# A nanobody against a Mos1 transposase HTH domain-containing protein

Target, the Mos1 transposase HTH domain-containing protein of Trichuris suis: MENRVDVRFQQRAVIKFLFHEGVSSDEIHRRLLEVYKDDALSYPRVKFWIAEFRRGRESICDEPRSGRPIEAASNENVAAMNKMVLENRRIAIAEIMARTKLSCGTVESILRDHLRL

Starting nanobody, numbered sequentially along the chain: QVQLQESGGGLVQAGGSLRLSCAASGSTISYYTIGWYRQAPGKEREFVAGITYNGNTDYADSVKGRFTISRDNAKNTVYLQMNSLKPEDTAVYYCAVDADVLMGYIFREGEFYDYWGQGTQVTVSS

The two are predicted to dock like this:
């Protein structure tokens, strides 16, 4: 997986943290530009995530509702993820999503409900 | 750092078909949501279709059932198959990338797309 994918995806967590510290939208974006340079999320995207966290979103997953049933936790997906996690306990959600093509919500659900993580 | 090049536009009679291609370079698009937009003379740019990194699609009501968006990550390319074309489909067509990677949602607002192609003209004659 490209390092740029991890760098871009992790910015959601950075935005969440800084938002809860009370940092303004403008300053959050300025800090992202300073650290992430060309990989920084755009200002409209930063505002989008801040609005979601302000509304009480607890997850960095993309959808307004997690747990879409179409790609529900199949035995094959659970087994594949279990193998990835056993091989690398620090595996990032973005890496799992990229390798499995599962949605963020499905990956979280499997980690929480099936792998007790 | 993603560069986009549209192709496949041209002149076609009403009822005809065209397939547009959006070839990307500079980075793989396999982790991005891709949108197609169009702009007719004197009109605002409008959303046409989008596809997420994991294959979910959305279409403007005006093209639903006639247009199909697809992606070929091995070729780093997104396609727009346009069937049953109407004169109202005449426009410059642009592809665009939402660089918030692994986004499973398609935003219709153009402000959420970071990289844009140069556009390809589609002209549908009566």
């Amino acid at each position: 997986m490209e390092n740029r994918v991890d760098v871009r995806f992790q910015q959601r967590a950075v935005i969440k943290f800084l938002f809860h510290e009370g940092v303004s939208s403008d300053e959050i974006h300025r800090r992202l530009l300073e650290v992430y340079k060309d990989d920084a999320l755009s200002y409209p995207r930063v505002k989008f995530w801040i609005a979601e966290f302000r509304r009480g979103r607890e997850s960095i997953c993309d959808e307004p509702r997690s747990g879409r049933p179409i790609e529900a936790a199949s035995n094959e997906n659970v087994a594949a993820m279990n193998k990835m996690v056993l091989e690398n306990r620090r595996i990032a959600i973005a890496e799992i999503m990229a390798r499995t093509k599962l949605s963020c919500g499905t990956v979280e659900s499997i980690l929480r409900d099936h792998l007790r993580l | 750092q993603v560069q986009l090049q549209e192709s496949g536009g041209g002149l076609v009679q009403a009822g005809g078909s065209l397939r547009l291609s959006c070839a990307a370079s500079g980075s793989t698009i396999s982790y991005y949501t891709i949108g197609w937009y169009r702009q007719a003379p004197g009109k605002e740019r409008e959303f046409v279709a989008g596809i997420t990194y994991n294959g979910n699609t959305d279409y403007a009501d005006s093209v639903k059932g006639r247009f199909t968006i697809s992606r070929d990550n091995a070729k780093n390319t997104v396609y727009l198959q346009m069937n049953s074309l109407k004169p109202e489909d005449t426009a410059v067509y642009y592809c665009a990338v939402d660089a918030d990677v692994l986004m499973g949602y398609i935003f219709r607002e153009g402000e959420f797309y970071d990289y844009w192609g140069q556009g390809t003209q589609v002209t549908v004659s009566s």

Every structure and effect on binding described here is a computed estimate, not a measurement.

## The CDR loops and the target's Asp62

Next to the starting design, which serves as the baseline, the Y31W/Y53I/M103E variant is predicted to bind far worse. It has no reliable pose, so only the original contacts offer clues. The binder's Tyr31 rests on the target's Val5 and Ala98, and its Tyr53 hydrogen-bonds to the backbone of target Leu102, which an isoleucine side chain cannot do. Binder Met103 lies against target Trp49 and Asp62, where a glutamate might be repelled.

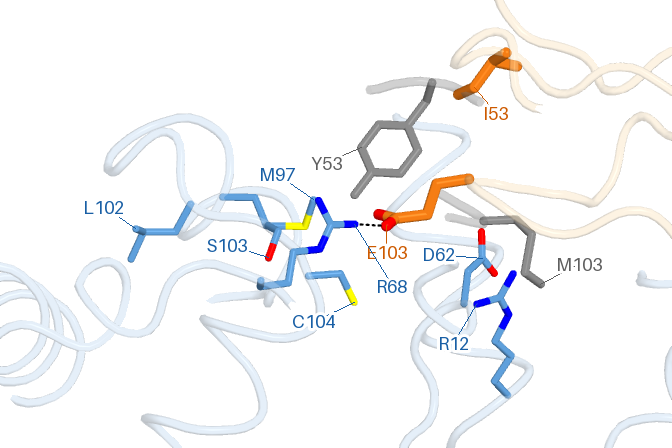
M103E and Y53I near target Asp62, Met97 and Leu102, with old side chains in gray, new ones in orange and target residues in blue. Throughout, dashed lines are the polar contacts of just the one model drawn; the text follows the consensus of the predictions, so the two can differ.

Variant G104S shows a computed gain in affinity and becomes the baseline. In CDR3, Gly104 holds the target's Asp62 through its backbone alone. Serine keeps that hydrogen bond and adds another from its side chain. A small hydroxyl group suits a carboxylate partner, which probably explains the gain.

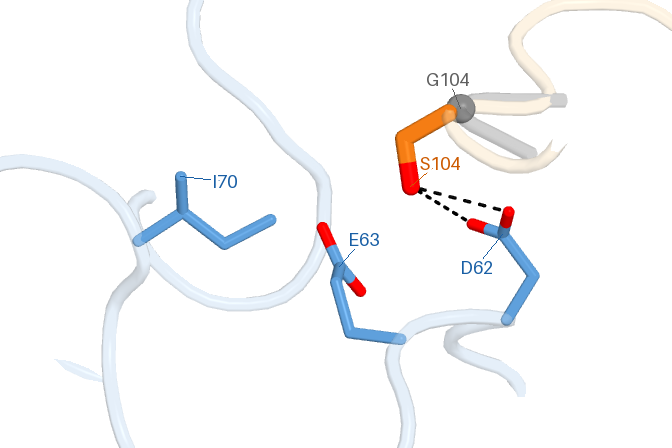
G104S beside target Asp62 and Glu63.

If the binder takes on Y53F/V101P/Y105K, its engagement is predicted to be enhanced, and these swaps are carried forward. In CDR2, Phe53 gives up the tyrosine's hydrogen bond but still lies against target Met97 and Lys101. Binder Pro101 keeps the valine's packing on target Val5, Arg8 and Phe9 and its backbone bond to Arg12; the ring may also stiffen CDR3. Binder Lys105 retains the backbone bond to target Asp62.

Elsewhere, binder Ser27 and Thr28 reach target Glu2, and binder Gln1 bonds to the backbone of target Asp38. Hydrogen bonds from binder Ala99 to target Arg8, and from the Ser104 side chain to target Asp62, are lost. No single swap can be credited.

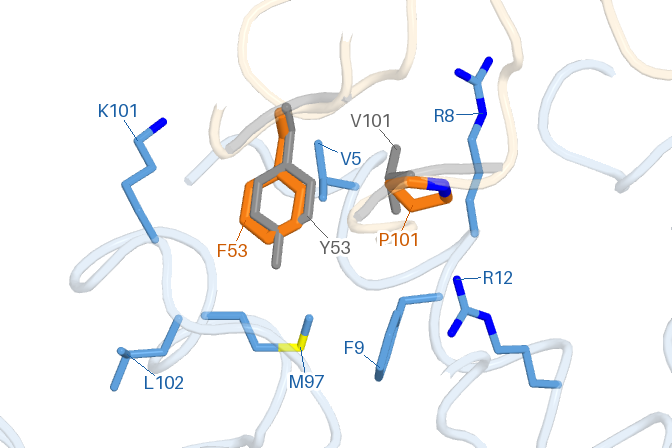
V101P and Y53F with target Val5, Arg8, Phe9, Arg12, Met97 and Lys101.

Relative to the baseline, the reversal K105Y seems to leave predicted complex formation unaffected, and Lys105 stays. Either residue bonds to target Asp62 through its backbone, so the lysine probably contributes little to the preceding gain.

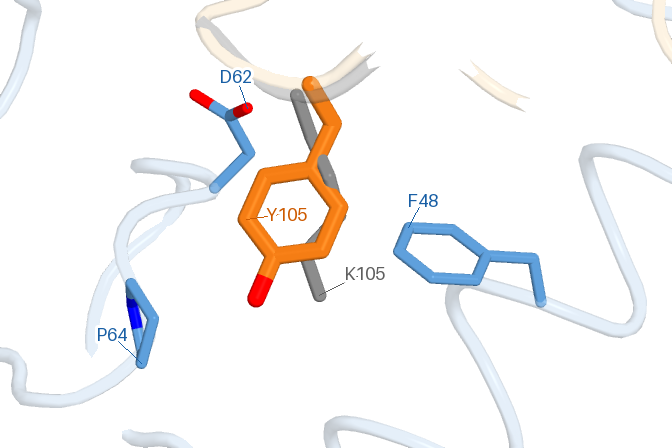
K105Y near target Phe48, Asp62 and Pro64.

## The nonpolar surface from Val5 to Met97

The T28N/L102F/F107P/F112L variant is predicted to bind better and becomes the baseline. The binder's Leu102 sits among target Val5, Phe9, Ala94 and Met97; phenylalanine keeps these neighbors and also reaches Met1 and Ala98. Fuller coverage of this nonpolar patch is a plausible source of the gain, though the swap is not tested alone.

The other swaps shed contacts. Binder Asn28 only grazes target Glu2, while Pro107 and Leu112 leave target Phe48, which binder Met103 now touches. Binder Lys105 settles against target Asp62, and binder Tyr115 loses its bond to target Arg8.

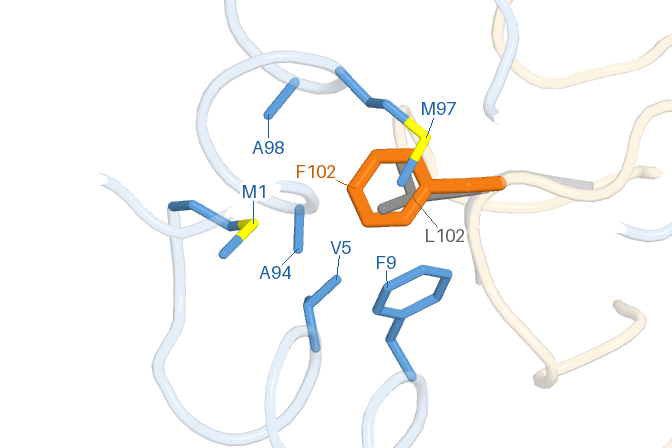
L102F among target Met1, Val5, Phe9, Ala94, Met97 and Ala98.

Variant Y32F/F53V/D114E shows a large predicted loss in affinity and is set aside. Without its hydroxyl, binder residue 32 cannot hydrogen-bond to target Arg8. Val53 appears too short to reach target Met97 and Lys101, and the neighboring binder Asn54 also lets go of Lys101. Binder Glu114 gains a salt bridge to target Arg8, evidently without making up the difference.

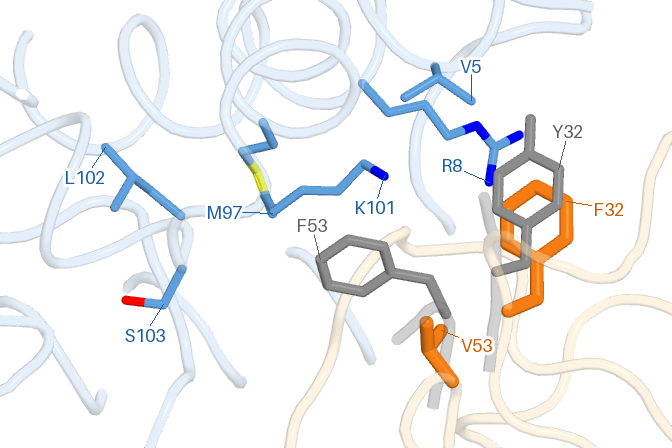
F53V and Y32F with target Val5, Arg8, Met97 and Lys101.

With D98W/S104P/L112P, engagement is expected to be severely impaired, and the baseline stands. No dependable pose emerges. Tryptophan removes the salt bridge from binder Asp98 to target Arg45. Proline lacks both the hydroxyl and the amide hydrogen of Ser104, which by now bonds to target Asp62 and Glu63. Another proline replaces Leu112 against target Pro44 and Arg45. Any of these could be responsible.

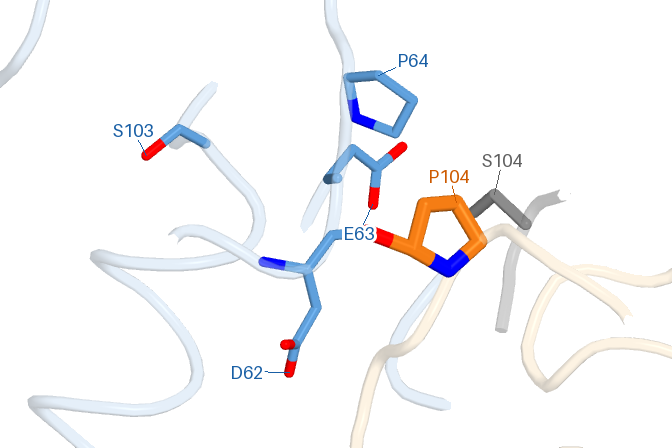
S104P beside target Asp62, Glu63 and Pro64.

Relative to the baseline, F53E seems to strongly disfavor complex formation in the prediction, so Phe53 stays. The ring lies against target Met97 and Lys101, whereas glutamate finds no lasting partner, even with that lysine nearby. Binder Tyr31 also loses target Ala98, and binder Tyr32 its bond to target Arg8. This lone swap suggests that the site values nonpolar packing over complementary charge.

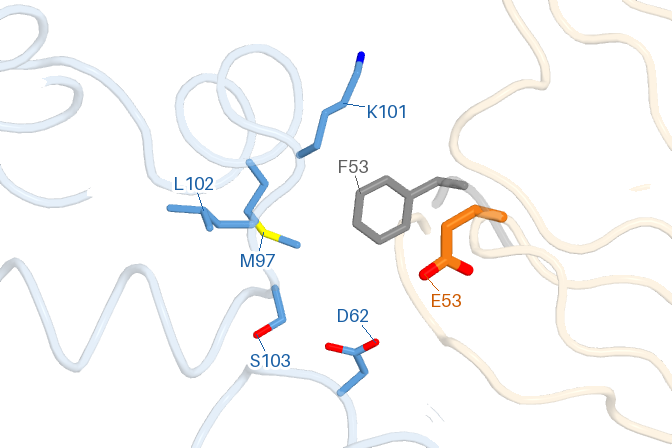
F53E near target Met97, Lys101 and Leu102.

## Pro44 and the surrounding arginines

Next to the baseline, the E111G variant is predicted to bind equally well and is not adopted. The binder's Glu111 leans on target Pro44, which glycine hardly reaches, so this contact appears dispensable. The same may hold for the bond from binder Gln1 to target Asp38, which also disappears.

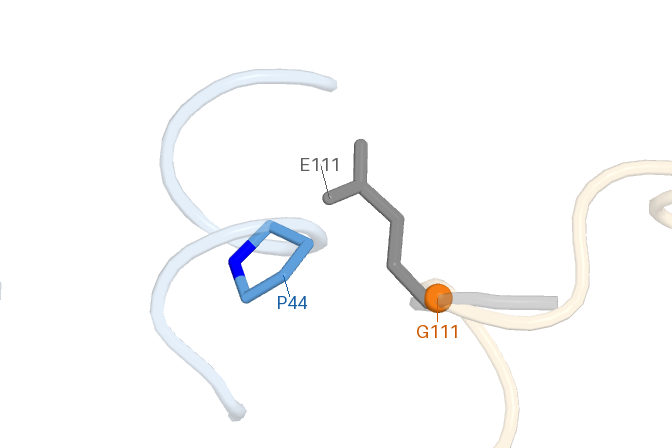
E111G beside target Pro44.

Variant N54W/D100W/P101M brings a large computed loss in affinity, has no reliable pose and is dropped. In the baseline, binder Asp100 forms salt bridges with target Arg12 and Arg45 and a hydrogen bond with Trp49. A bulky, neutral tryptophan cannot reproduce that network, making it a likely culprit. However, the variant also replaces binder Asn54, bonded to the backbone of target Lys101, and the compact Pro101.

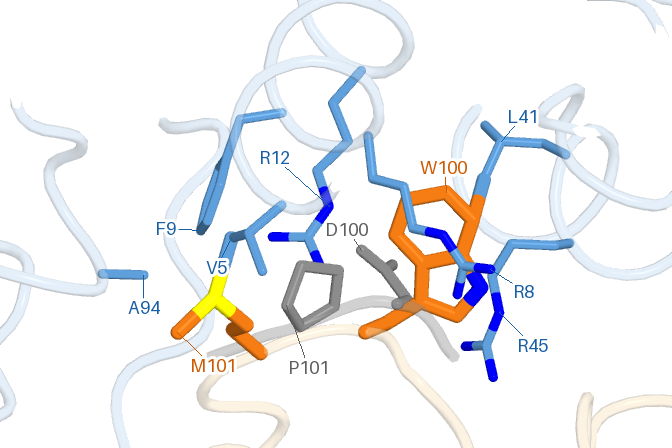
D100W and P101M with target Val5, Arg8, Phe9, Arg12 and Arg45.

If the binder takes on F53T/D98N/F102W, its predicted engagement is badly impaired, and the baseline remains. With no trustworthy pose, the reasons are conjecture. Threonine removes the ring that covers target Met97, and asparagine removes the charge that pairs with target Arg45. Tryptophan may be too large for the site that binder Phe102 fills.

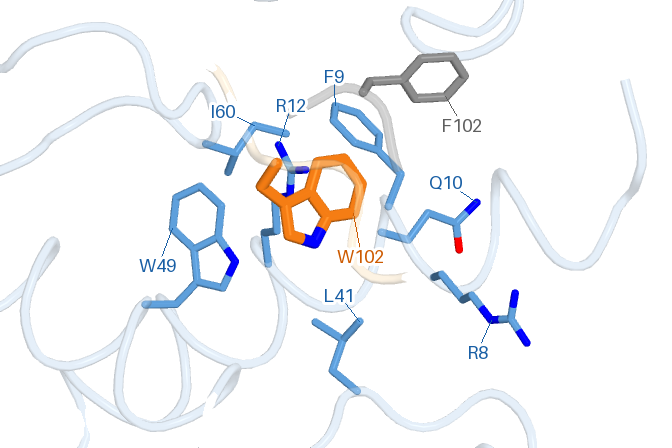
F102W, laid onto the baseline pose, with target Arg8, Phe9, Arg12 and Trp49.

Y32F/F53Y/L112W is predicted to strongly disfavor complex formation and is not kept. Binder Phe32 again lacks the bond to target Arg8. Tyr53 regains the backbone of target Leu102 but leaves Met97, and binder Asn54 loses target Lys101. Binder Trp112 keeps target Pro44 and Arg45 and adds Phe48. Since Tyr53 and an aromatic residue at 112 both appear in earlier baselines, suspicion falls on Y32F, although it is never isolated.

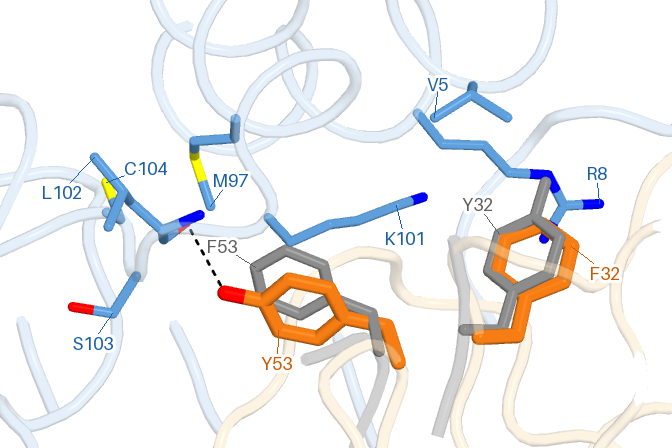
F53Y and Y32F with target Val5, Arg8, Met97, Lys101 and Leu102.

## CDR1 and the edges of the interface

The S27E/A99Y/E111I/L112D variant is predicted to bind about as well as the baseline, which is retained. Binder Glu27 trades the serine's hydrogen bond to target Glu2 for salt bridges with Arg4 and Arg8, and binder Tyr99 also rests on Arg8. Binder Ile111 stays on target Pro44, while Asp112 largely withdraws from Pro44 and Arg45. Gains and losses may cancel, or these positions may simply be tolerant.

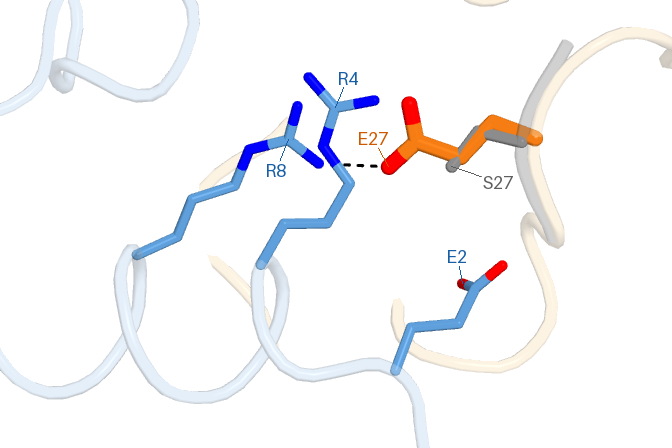
S27E with target Glu2, Arg4 and Arg8.

Variant S27Y/D98W/E111R shows a steep predicted loss in affinity, lacks a credible pose and is discarded. Binder positions 27 and 111 have accepted other swaps, whereas every variant that removes the Asp98 salt bridge to target Arg45 fares very poorly. That points to D98W, though the bulk of Tyr27 or the charge of Arg111 on this arginine-rich surface could contribute.

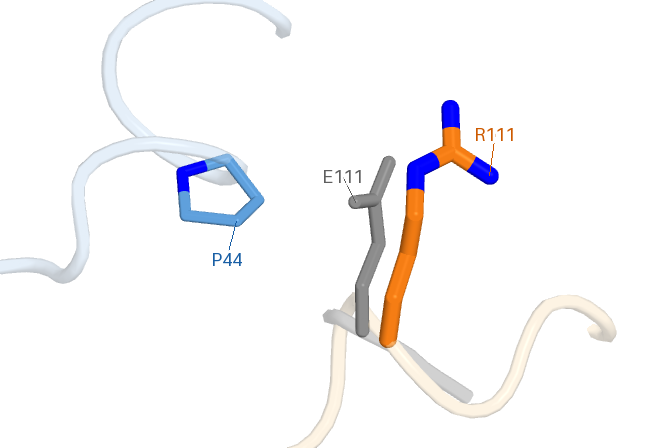
E111R, laid onto the baseline pose, beside target Pro44.

With Y31M/F102M/K105R/L112E, engagement is expected to be greatly impaired, and the baseline holds. No reliable pose is found. Flexible methionines replace the binder's Tyr31 and Phe102, whose rings both cover target Met1, Val5 and Ala98, so the nonpolar packing may suffer. Binder Arg105 preserves a positive charge where lysine lies close to target Arg57, and Glu112 puts an acid in place of the leucine on target Pro44.

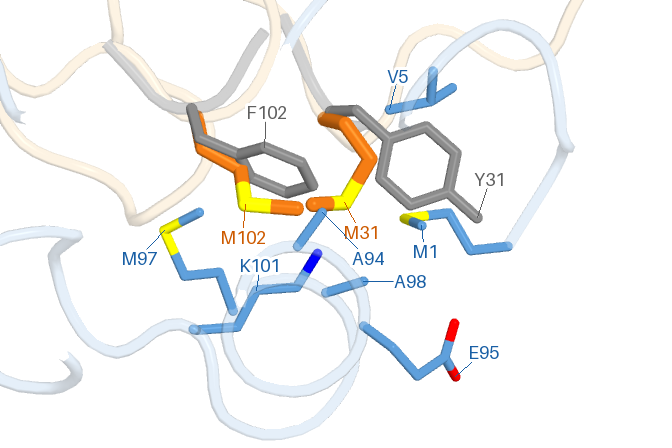
F102M and Y31M, laid onto the baseline pose, with target Met1, Val5, Ala94, Met97 and Ala98.

Relative to the baseline, N28K/Y31M/K105Y/E111F seems to disfavor complex formation in the model and is not adopted. Binder Met31 still touches target Val5 and Ala98, but both it and binder Phe102 lose target Met1. Binder Lys28 finds no stable partner, Tyr105 only brushes target Asp62, and Phe111 remains on target Pro44. Binder Ser104 and Tyr115 regain hydrogen bonds. Thinner packing around target Met1 may explain the decline, but the swaps cannot be separated.

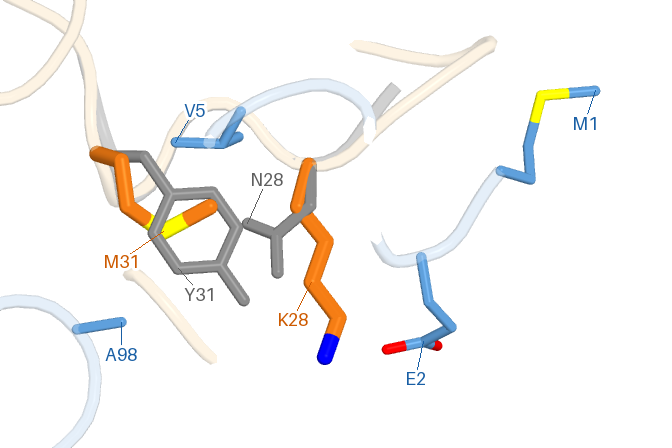
Y31M and N28K with target Met1, Glu2, Val5 and Ala98.

Next to the baseline, the S30T variant is predicted to bind equally well, and Ser30 stays. Both side chains merely skim target Lys101, so the added methyl group has little to act on. Binder Phe53 slips off target Met97 and binder Gln1 loses its bond to target Asp38, without evident cost.

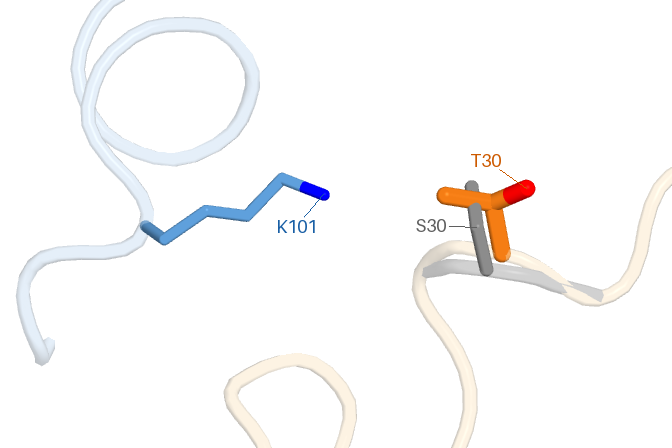
S30T near target Lys101.

## What the target wants from a binder

The best design carries T28N/Y53F/V101P/L102F/G104S/Y105K/F107P/F112L. It has a confidently modelled interface and is predicted to bind far better than the starting nanobody.

Its sequence: QVQLQESGGGLVQAGGSLRLSCAASGSNISYYTIGWYRQAPGKEREFVAGITFNGNTDYADSVKGRFTISRDNAKNTVYLQMNSLKPEDTAVYYCAVDADPFMSKIPREGELYDYWGQGTQVTVSS

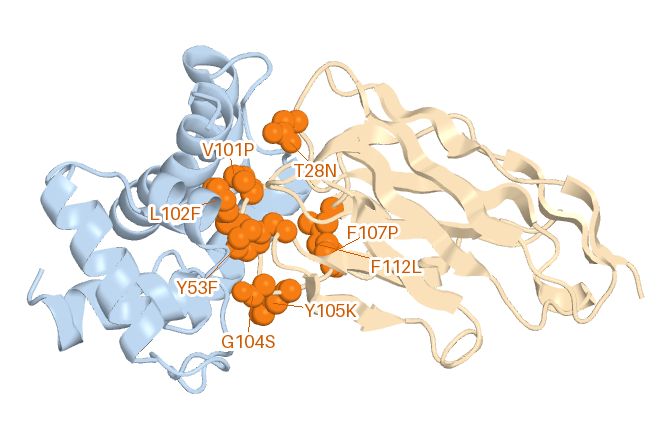
The final complex, with the target in pale blue, the binder in pale orange and side chains that differ from the start as orange spheres.

The predictions favor a CDR3 that combines acidic and nonpolar side chains. Binder Asp98 and Asp100 pair with target Arg45, and Asp100 also with Arg12. Next to them, a compact Pro101 and an aromatic Phe102 cover the surface around target Val5 and Phe9. Binder Met103 rests on target Phe48 and Trp49, and a small hydroxyl at 104 suits the target's acidic Asp62 and Glu63 loop.

Outside CDR3, the predictions favor aromatic rings: Tyr31 over target Met1, Val5 and Ala98, Tyr32 with its hydroxyl on target Arg8, and Phe53 against target Lys101 and Met97. Binder positions 30, 105 and 111 tolerate the single swaps tried.

The clearest thing to avoid is glutamate at binder position 53. Combined swaps also argue, less directly, against small residues there, removing either CDR3 aspartate at 98 or 100, losing the Tyr32 hydroxyl, and replacing Tyr31 or Phe102. New salt bridges to target Arg8 accompany no predicted gain, so the models favor preserving the central charge pairs and aromatic packing over adding contacts at the edge.